Fitting a minibinder to a bacterial acetyltransferase

The binder covers a patch of strands, a neighbouring helix and several loops, where nonpolar side chains lie among charged ones. This surface belongs to [ribosomal protein bS18]-alanine N-acetyltransferase from Acetobacteraceae.

Target sequence: MELSAVGLEAARLLSVLHHAAFLGREPWDETAIGQILALQGVEAWLACVQGSSSEQGMVPVGFIISRYVMDEGEILSLGVHPDWQRRGIARSLLAHVVKRAQQNKATLFLEVRFSNEAAFGLYGQFGFQQVAVRRRYYEDGEDARLLRWSPG

Starting binder, 90 residues: DIKFDFDAAELGQLSPETRSILKSSLVLIKEGNLPEYDKFGLVRHAKRMLEEGASEEEYEEFKKYIETAIEEQKILDKIIYKRPSRRIYQ

This is the structural model for those sequences.
Amino acid sequence: MELSAVGLEAARLLSVLHHAAFLGREPWDETAIGQILALQGVEAWLACVQGSSSEQGMVPVGFIISRYVMDEGEILSLGVHPDWQRRGIARSLLAHVVKRAQQNKATLFLEVRFSNEAAFGLYGQFGFQQVAVRRRYYEDGEDARLLRWSPG
Amino acid sequence: DIKFDFDAAELGQLSPETRSILKSSLVLIKEGNLPEYDKFGLVRHAKRMLEEGASEEEYEEFKKYIETAIEEQKILDKIIYKRPSRRIYQ
């Protein structure tokens, strides 16, 4: 598995992965991704793996997008293509961003659905801690946990 | 709550022009549409600049950085606030 930094050139690809990862429901389109990637302090990382067939090269399968304002970072989106889930790709992407935050002495924040126990568990393994609840944060009215990670 | 308690002696060492830039930056941080954790980080950076004797040019750059962050937050809020979720798929 290889991780690469990407920019505006990857906006279409990231939108495709975002659509796939969020099952086509209210995903960020190419225009929205492009706008995010143009913001100051935004970083995007792409995960690529060896394709399933011997004829395929590296296949893009996941992404993580973060934004920093000074030493305060936010994970804006983390997704893995459904066909490649449960193989440690999200963990690898998150580990990369946490490592970079550690190196830069930056704090990280993110929101996660209350119902997404798997994600909450994963973030907990990296040392993210809940610091707040955002009531009715999601469009369907579900609350979010606000999680914080600090460099140690 | 964001703490705006700056060292009075350090503030007094700034030129009037530089102090004005810092004060206007703090107003932008306080009143700007930014997440609380971004405001906390910006104030912490301002305190470090003051402690370290940053130049007027550095204060001007910081103010522009704050202005950009506020404007771009409007773009980000329109995209994120109305999106369904951030999910991890393993």

Every structure and effect on binding here is a computed best guess, with nothing measured. Each mutant builds on the best design so far and is compared with it, and swaps carry forward only when they improve on it.

Problem: Binder Gly41, in helix 3, grazes target Met70, Asp71 and Glu72. What does Gly41→Ala do?

Solution: It is predicted to be helpful and is kept. Ala41 brushes the same residues plus target Val69. With so little new contact, the benefit may come from alanine's greater preference for helices.

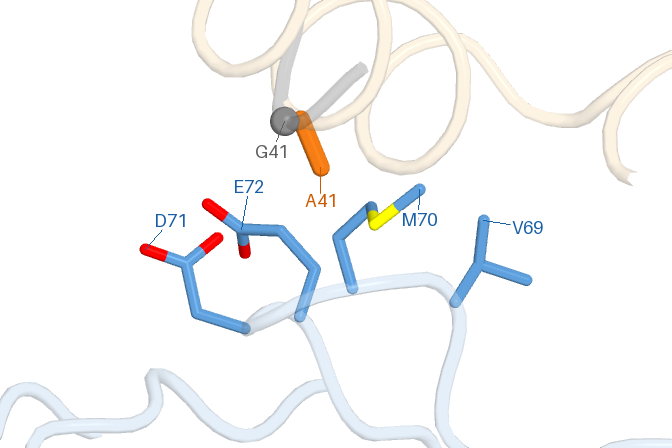
Gly41→Ala beside target Val69, Met70, Asp71 and Glu72, with the old residue gray, the new orange and the target's blue. Throughout, dashed lines are the polar contacts of just the one model drawn; the text counts only contacts that most of the models share.

Problem: In binder helix 4, Thr68 rests on target Gln40, while Glu72 touches target Leu39 and Gln40 and hydrogen-bonds to the latter's backbone. How does Thr68→Ser + Glu72→Leu fare?

Solution: It underperforms badly in silico, and the binder can no longer be placed reliably. Leucine's side chain cannot form that hydrogen bond, a plausible cause, though either swap could contribute.

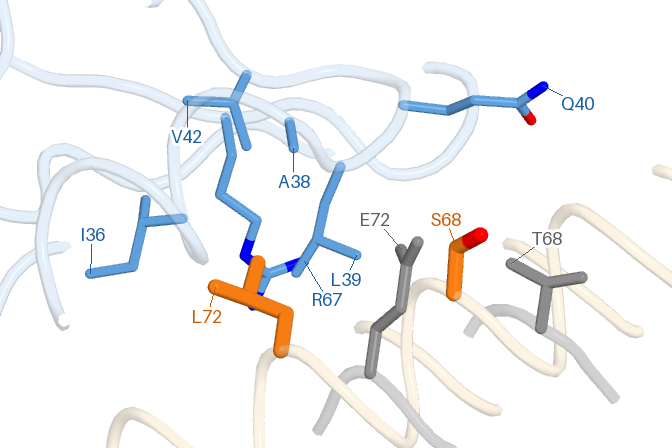
Thr68→Ser + Glu72→Leu near target Leu39, Gln40 and Arg67.

Problem: Binder Leu76, in helix 4, lies against target Leu39, Arg67 and Leu76. Arg87, in the binder's tail, touches target Phe22 and Asn116. What follows from Leu76→Trp + Arg87→Val?

Solution: The pair is predicted to be harmful. Trp76 trades target Leu76 for Ile36, Val87 makes only glancing contact, and binder Tyr65 and Gln73 lose hydrogen bonds to target Met70 and Arg67. Despite new salt bridges elsewhere, the bulky ring may unsettle helix 4.

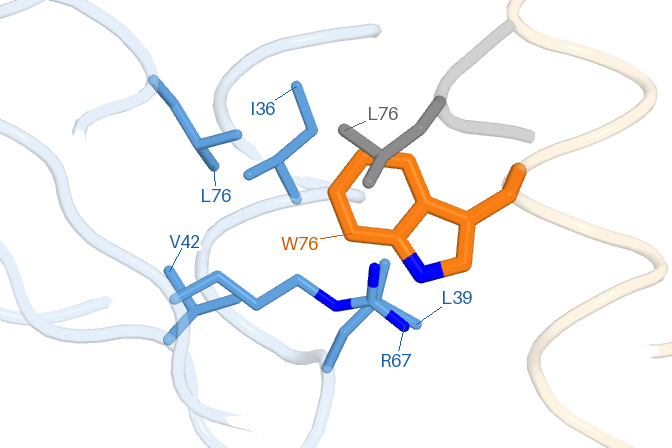
Leu76→Trp among target Ile36, Leu39, Arg67 and Leu76.

Problem: Ile88 in the binder's tail contacts target Leu78, Ala119, Leu122 and Tyr123. What happens with Ile88→Asp?

Solution: The swap is predicted to be harmless, but brings no gain and is dropped. Asp88 finds no lasting partner, suggesting that the isoleucine's contacts contribute little.

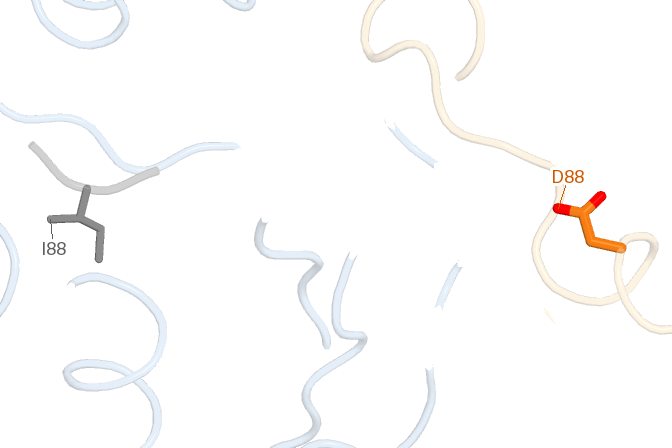
Ile88→Asp, with the old binder overlaid on the new pose and no target residue close enough to draw.

Problem: Binder Glu36, in helix 3, has no stable contact, and Ala69, in helix 4, skims target Gln40 and Arg67. What about Glu36→Phe + Ala69→Val?

Solution: This mutant outperforms in silico, and both swaps stay. Phe36 meets target Leu146, and binder Val69 meets the target's own Val69. Added nonpolar packing probably outweighs a lost hydrogen bond between binder Tyr65 and target Gln40, though neither swap can be credited alone.

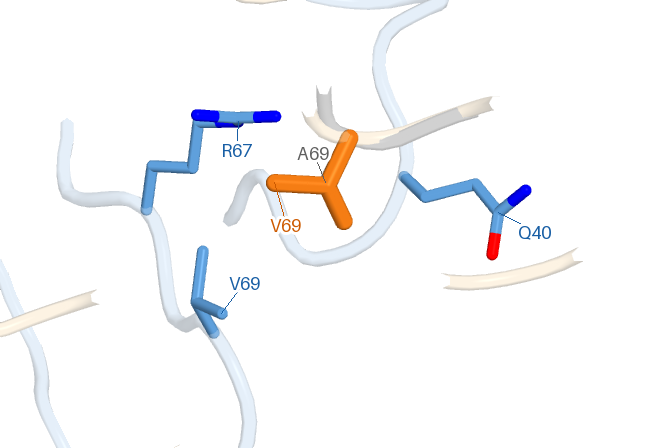
Ala69→Val beside target Gln40, Arg67 and Val69.

Problem: Binder Tyr81, just past helix 4, lightly touches target Tyr137. Does Tyr81→Phe matter?

Solution: It performs about equally in silico, so tyrosine remains. Phe81 sits more fully against target Tyr137, but neither this contact nor the hydroxyl seems decisive.

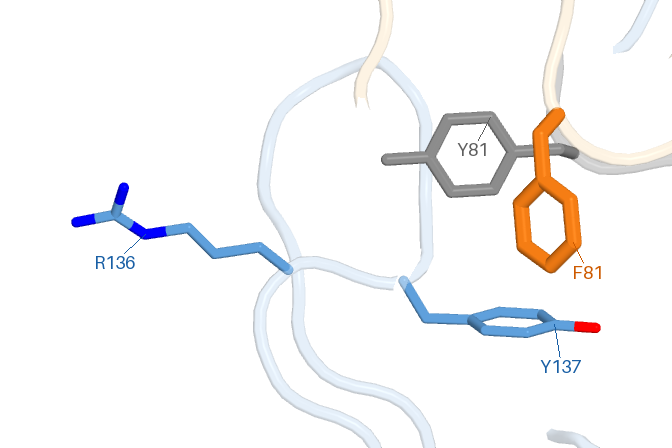
Tyr81→Phe beside target Arg136 and Tyr137.

Problem: Binder Asp38, in helix 3, leans on target Val69, while Arg86 in the tail currently has no regular partner. What comes of Asp38→Glu + Arg86→Tyr?

Solution: Predicted to be harmless but no better, the pair is left behind. Glu38 keeps the contact and forms a salt bridge with target Arg67, yet also approaches target Glu74, so attraction and repulsion may cancel. Tyr86 only grazes target Arg113.

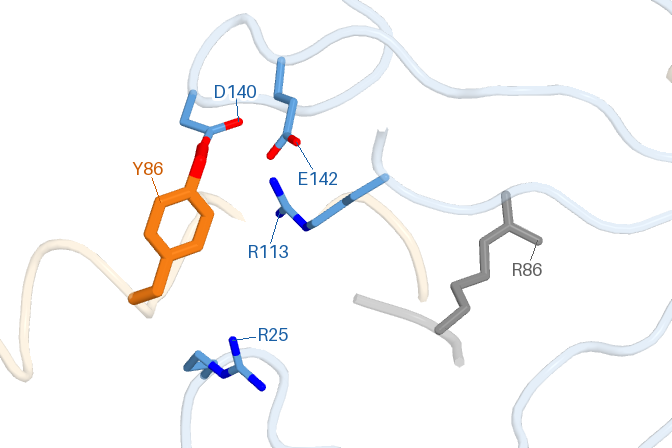
Arg86→Tyr near target Arg25, Arg113, Asp140 and Glu142, with the old binder overlaid on the new pose.

Problem: Binder Phe36 touches target Leu146, and Ile79, in helix 4, nestles among target Trp28, Ala32, Gln35 and Ile36. How does Phe36→Ile + Ile79→Met compare?

Solution: It underperforms in silico. Binder Ile36 loses its hold on the target, while Met79 keeps the same neighbours. The binder shifts, gaining contacts around helix 3 but losing some along helix 4, including Gln73's hydrogen bond. Either change of shape could be responsible.

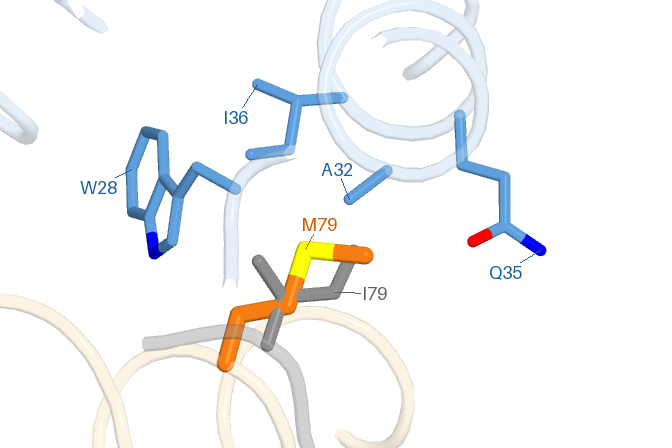
Ile79→Met among target Trp28, Ala32, Gln35 and Ile36.

Problem: Binder Thr68 touches target Gln40, while tail residues Pro84 and Tyr89 lack steady partners. What does Thr68→Trp + Pro84→Tyr + Tyr89→Asn do?

Solution: The trio is predicted to be very harmful. Trp68 still touches target Gln40, Tyr84 brushes target Glu26, and Asn89 hydrogen-bonds to the target backbone at Ala21 and Leu78. Binder Gln73 loses its bond to target Arg67, but the contacts hardly explain so large a drop.

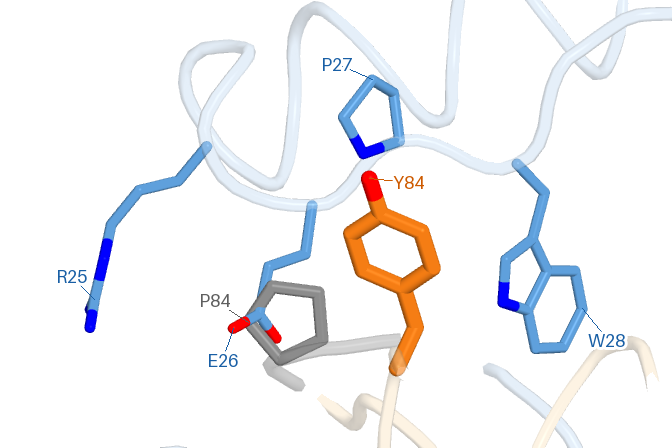
Pro84→Tyr near target Glu26, Pro27 and Trp28, with the old binder overlaid on the new pose.

Problem: Binder Arg44, in helix 3, forms a salt bridge with target Asp71. Binder Ile75, in helix 4, touches target Gln35, and the tail's Tyr89 is unengaged. What about Arg44→Asp + Ile75→Tyr + Tyr89→Asn?

Solution: In silico it underperforms severely, leaving no trustworthy binding arrangement. Putting a negative charge beside target Asp71 probably turns attraction into repulsion, although the other swaps may share the blame.

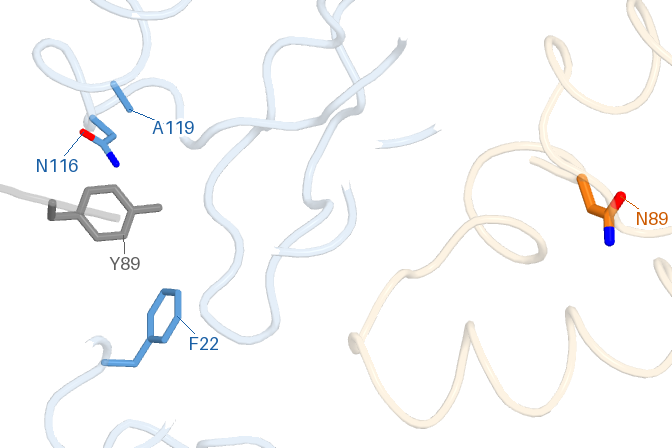
Tyr89→Asn near target Phe22, Asn116 and Ala119, with the mutant overlaid on the earlier pose.

Problem: Binder Asp38 and Thr68 touch target Val69 and Gln40, respectively. Binder Glu72 contacts target Leu39, hydrogen-bonds to Gln40's backbone and now pairs with Arg67. How does Asp38→Ser + Thr68→Lys + Glu72→Asp fare?

Solution: Together the swaps are predicted to be helpful, and all carry forward. Ser38 and Lys68 keep their predecessors' partners. Asp72 gives up the salt bridge but retains the hydrogen bond, and binder Val69's backbone gains one to target Arg67. That bond, or less negative charge near target Glu74, may explain the gain.

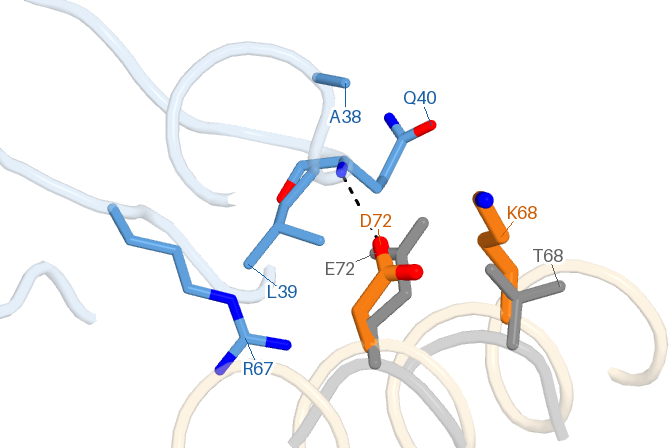
Thr68→Lys + Glu72→Asp near target Leu39, Gln40 and Arg67.

Problem: Binder Tyr37, in helix 3, hydrogen-bonds to target Glu74 and lies on Phe109. Binder Lys68 touches target Gln40, and the tail's Lys82 pairs with target Glu74 and Glu111 while resting on Tyr137. What follows from Tyr37→Arg + Lys68→Asn + Lys82→Trp?

Solution: The mutant underperforms in silico. The binder moves, and Arg37 pairs with target Glu74 but nears the positive target Arg134. Asn68 scarcely reaches target Gln40, and Trp82 lies on target Glu139. Losing Lys82's salt bridges is one likely cost.

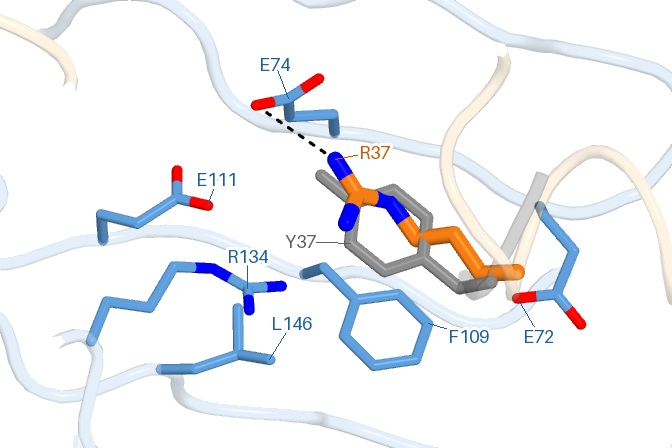
Tyr37→Arg near target Glu74, Phe109 and Arg134.

Problem: Binder Asp72 touches target Leu39 and hydrogen-bonds to the backbone of target Gln40. What does Asp72→Tyr do?

Solution: This single swap is predicted to be very harmful. Tyr72 touches both residues without the hydrogen bond, and binder Lys68 loses contact with target Gln40. As the earlier leucine mutant also suggests, this site seems to favor a carboxylate.

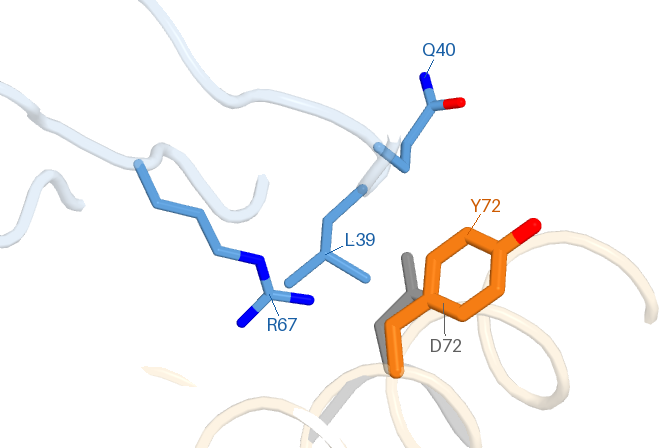
Asp72→Tyr beside target Leu39, Gln40 and Arg67.

Problem: Binder Val69 sits against target Val69, its backbone bonded to target Arg67. How does Val69→Met compare?

Solution: Methionine underperforms in silico. It keeps both interactions and adds target Gln40, so the contacts leave the decline unexplained. Ordering a longer, flexible side chain may carry a cost.

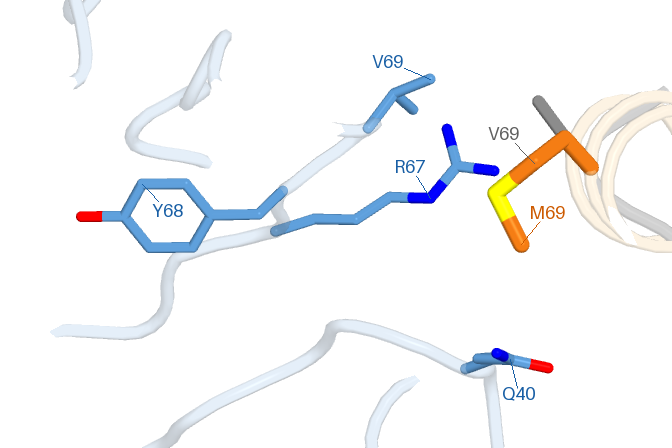
Val69→Met beside target Gln40, Arg67, Tyr68 and Val69.

Problem: Binder Val69 again starts against target Val69 and Arg67, and binder Tyr89 has no regular partner. What about Val69→Leu + Tyr89→Phe?

Solution: The pair is predicted to be harmful. Leu69 touches target Gln40 and Val69 but loses the backbone hydrogen bond, and binder Lys68 leaves target Gln40. Phe89 stays unengaged, so crowding by leucine seems the likelier cause.

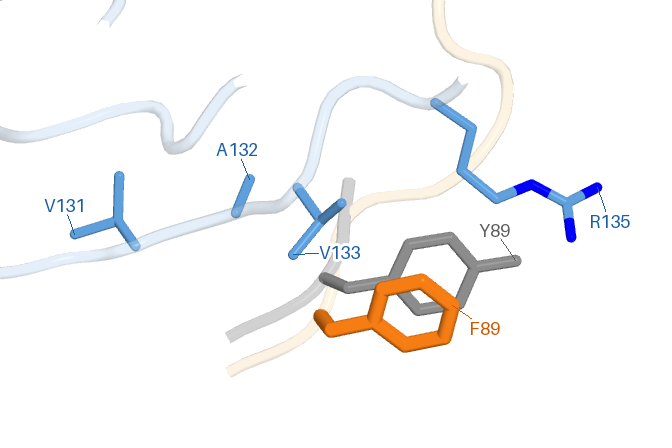
Tyr89→Phe near target Val131, Ala132, Val133 and Arg135.

The best design overall carries Glu36→Phe + Asp38→Ser + Gly41→Ala + Thr68→Lys + Ala69→Val + Glu72→Asp. It far outperforms the start in silico, with a confidently predicted interface.

Final sequence: DIKFDFDAAELGQLSPETRSILKSSLVLIKEGNLPFYSKFALVRHAKRMLEEGASEEEYEEFKKYIEKVIEDQKILDKIIYKRPSRRIYQ

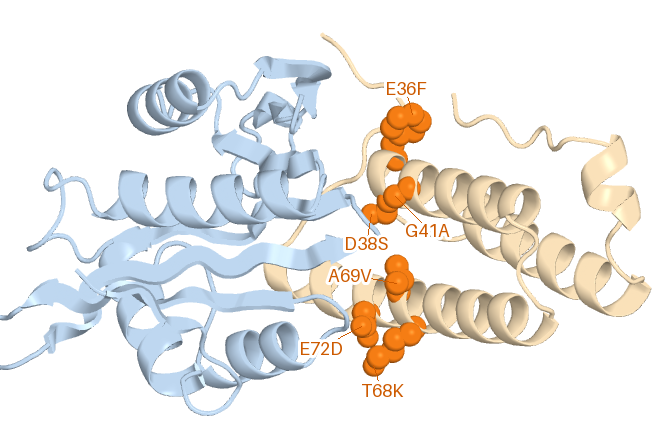
The final complex, with the target pale blue, the binder pale orange and the changed side chains as orange spheres.

The predictions favor an interface carried by binder helices 3 and 4. Binder Leu42, His45, Phe62, Tyr65 and a compact Val69 cover the target's Val69 and Met70, with alanine preferred to glycine at binder position 41. Aliphatic binder Leu76 and Ile79 cover the nonpolar patch around target Trp28, Ile36 and Leu39.

The favored polar groups are a carboxylate at binder position 72 for target Gln40's backbone, Gln73 for target Arg67, Tyr37 for target Glu74, and positive Arg44 and Lys82 for the target's acidic patches, though only position 72 among these is tested alone. The predictions argue against trading that carboxylate for a ring or going larger than valine at binder position 69 and, more tentatively, against bulk at 76 or a negative charge at 44. No mutant altering the far end of the tail brings a predicted gain.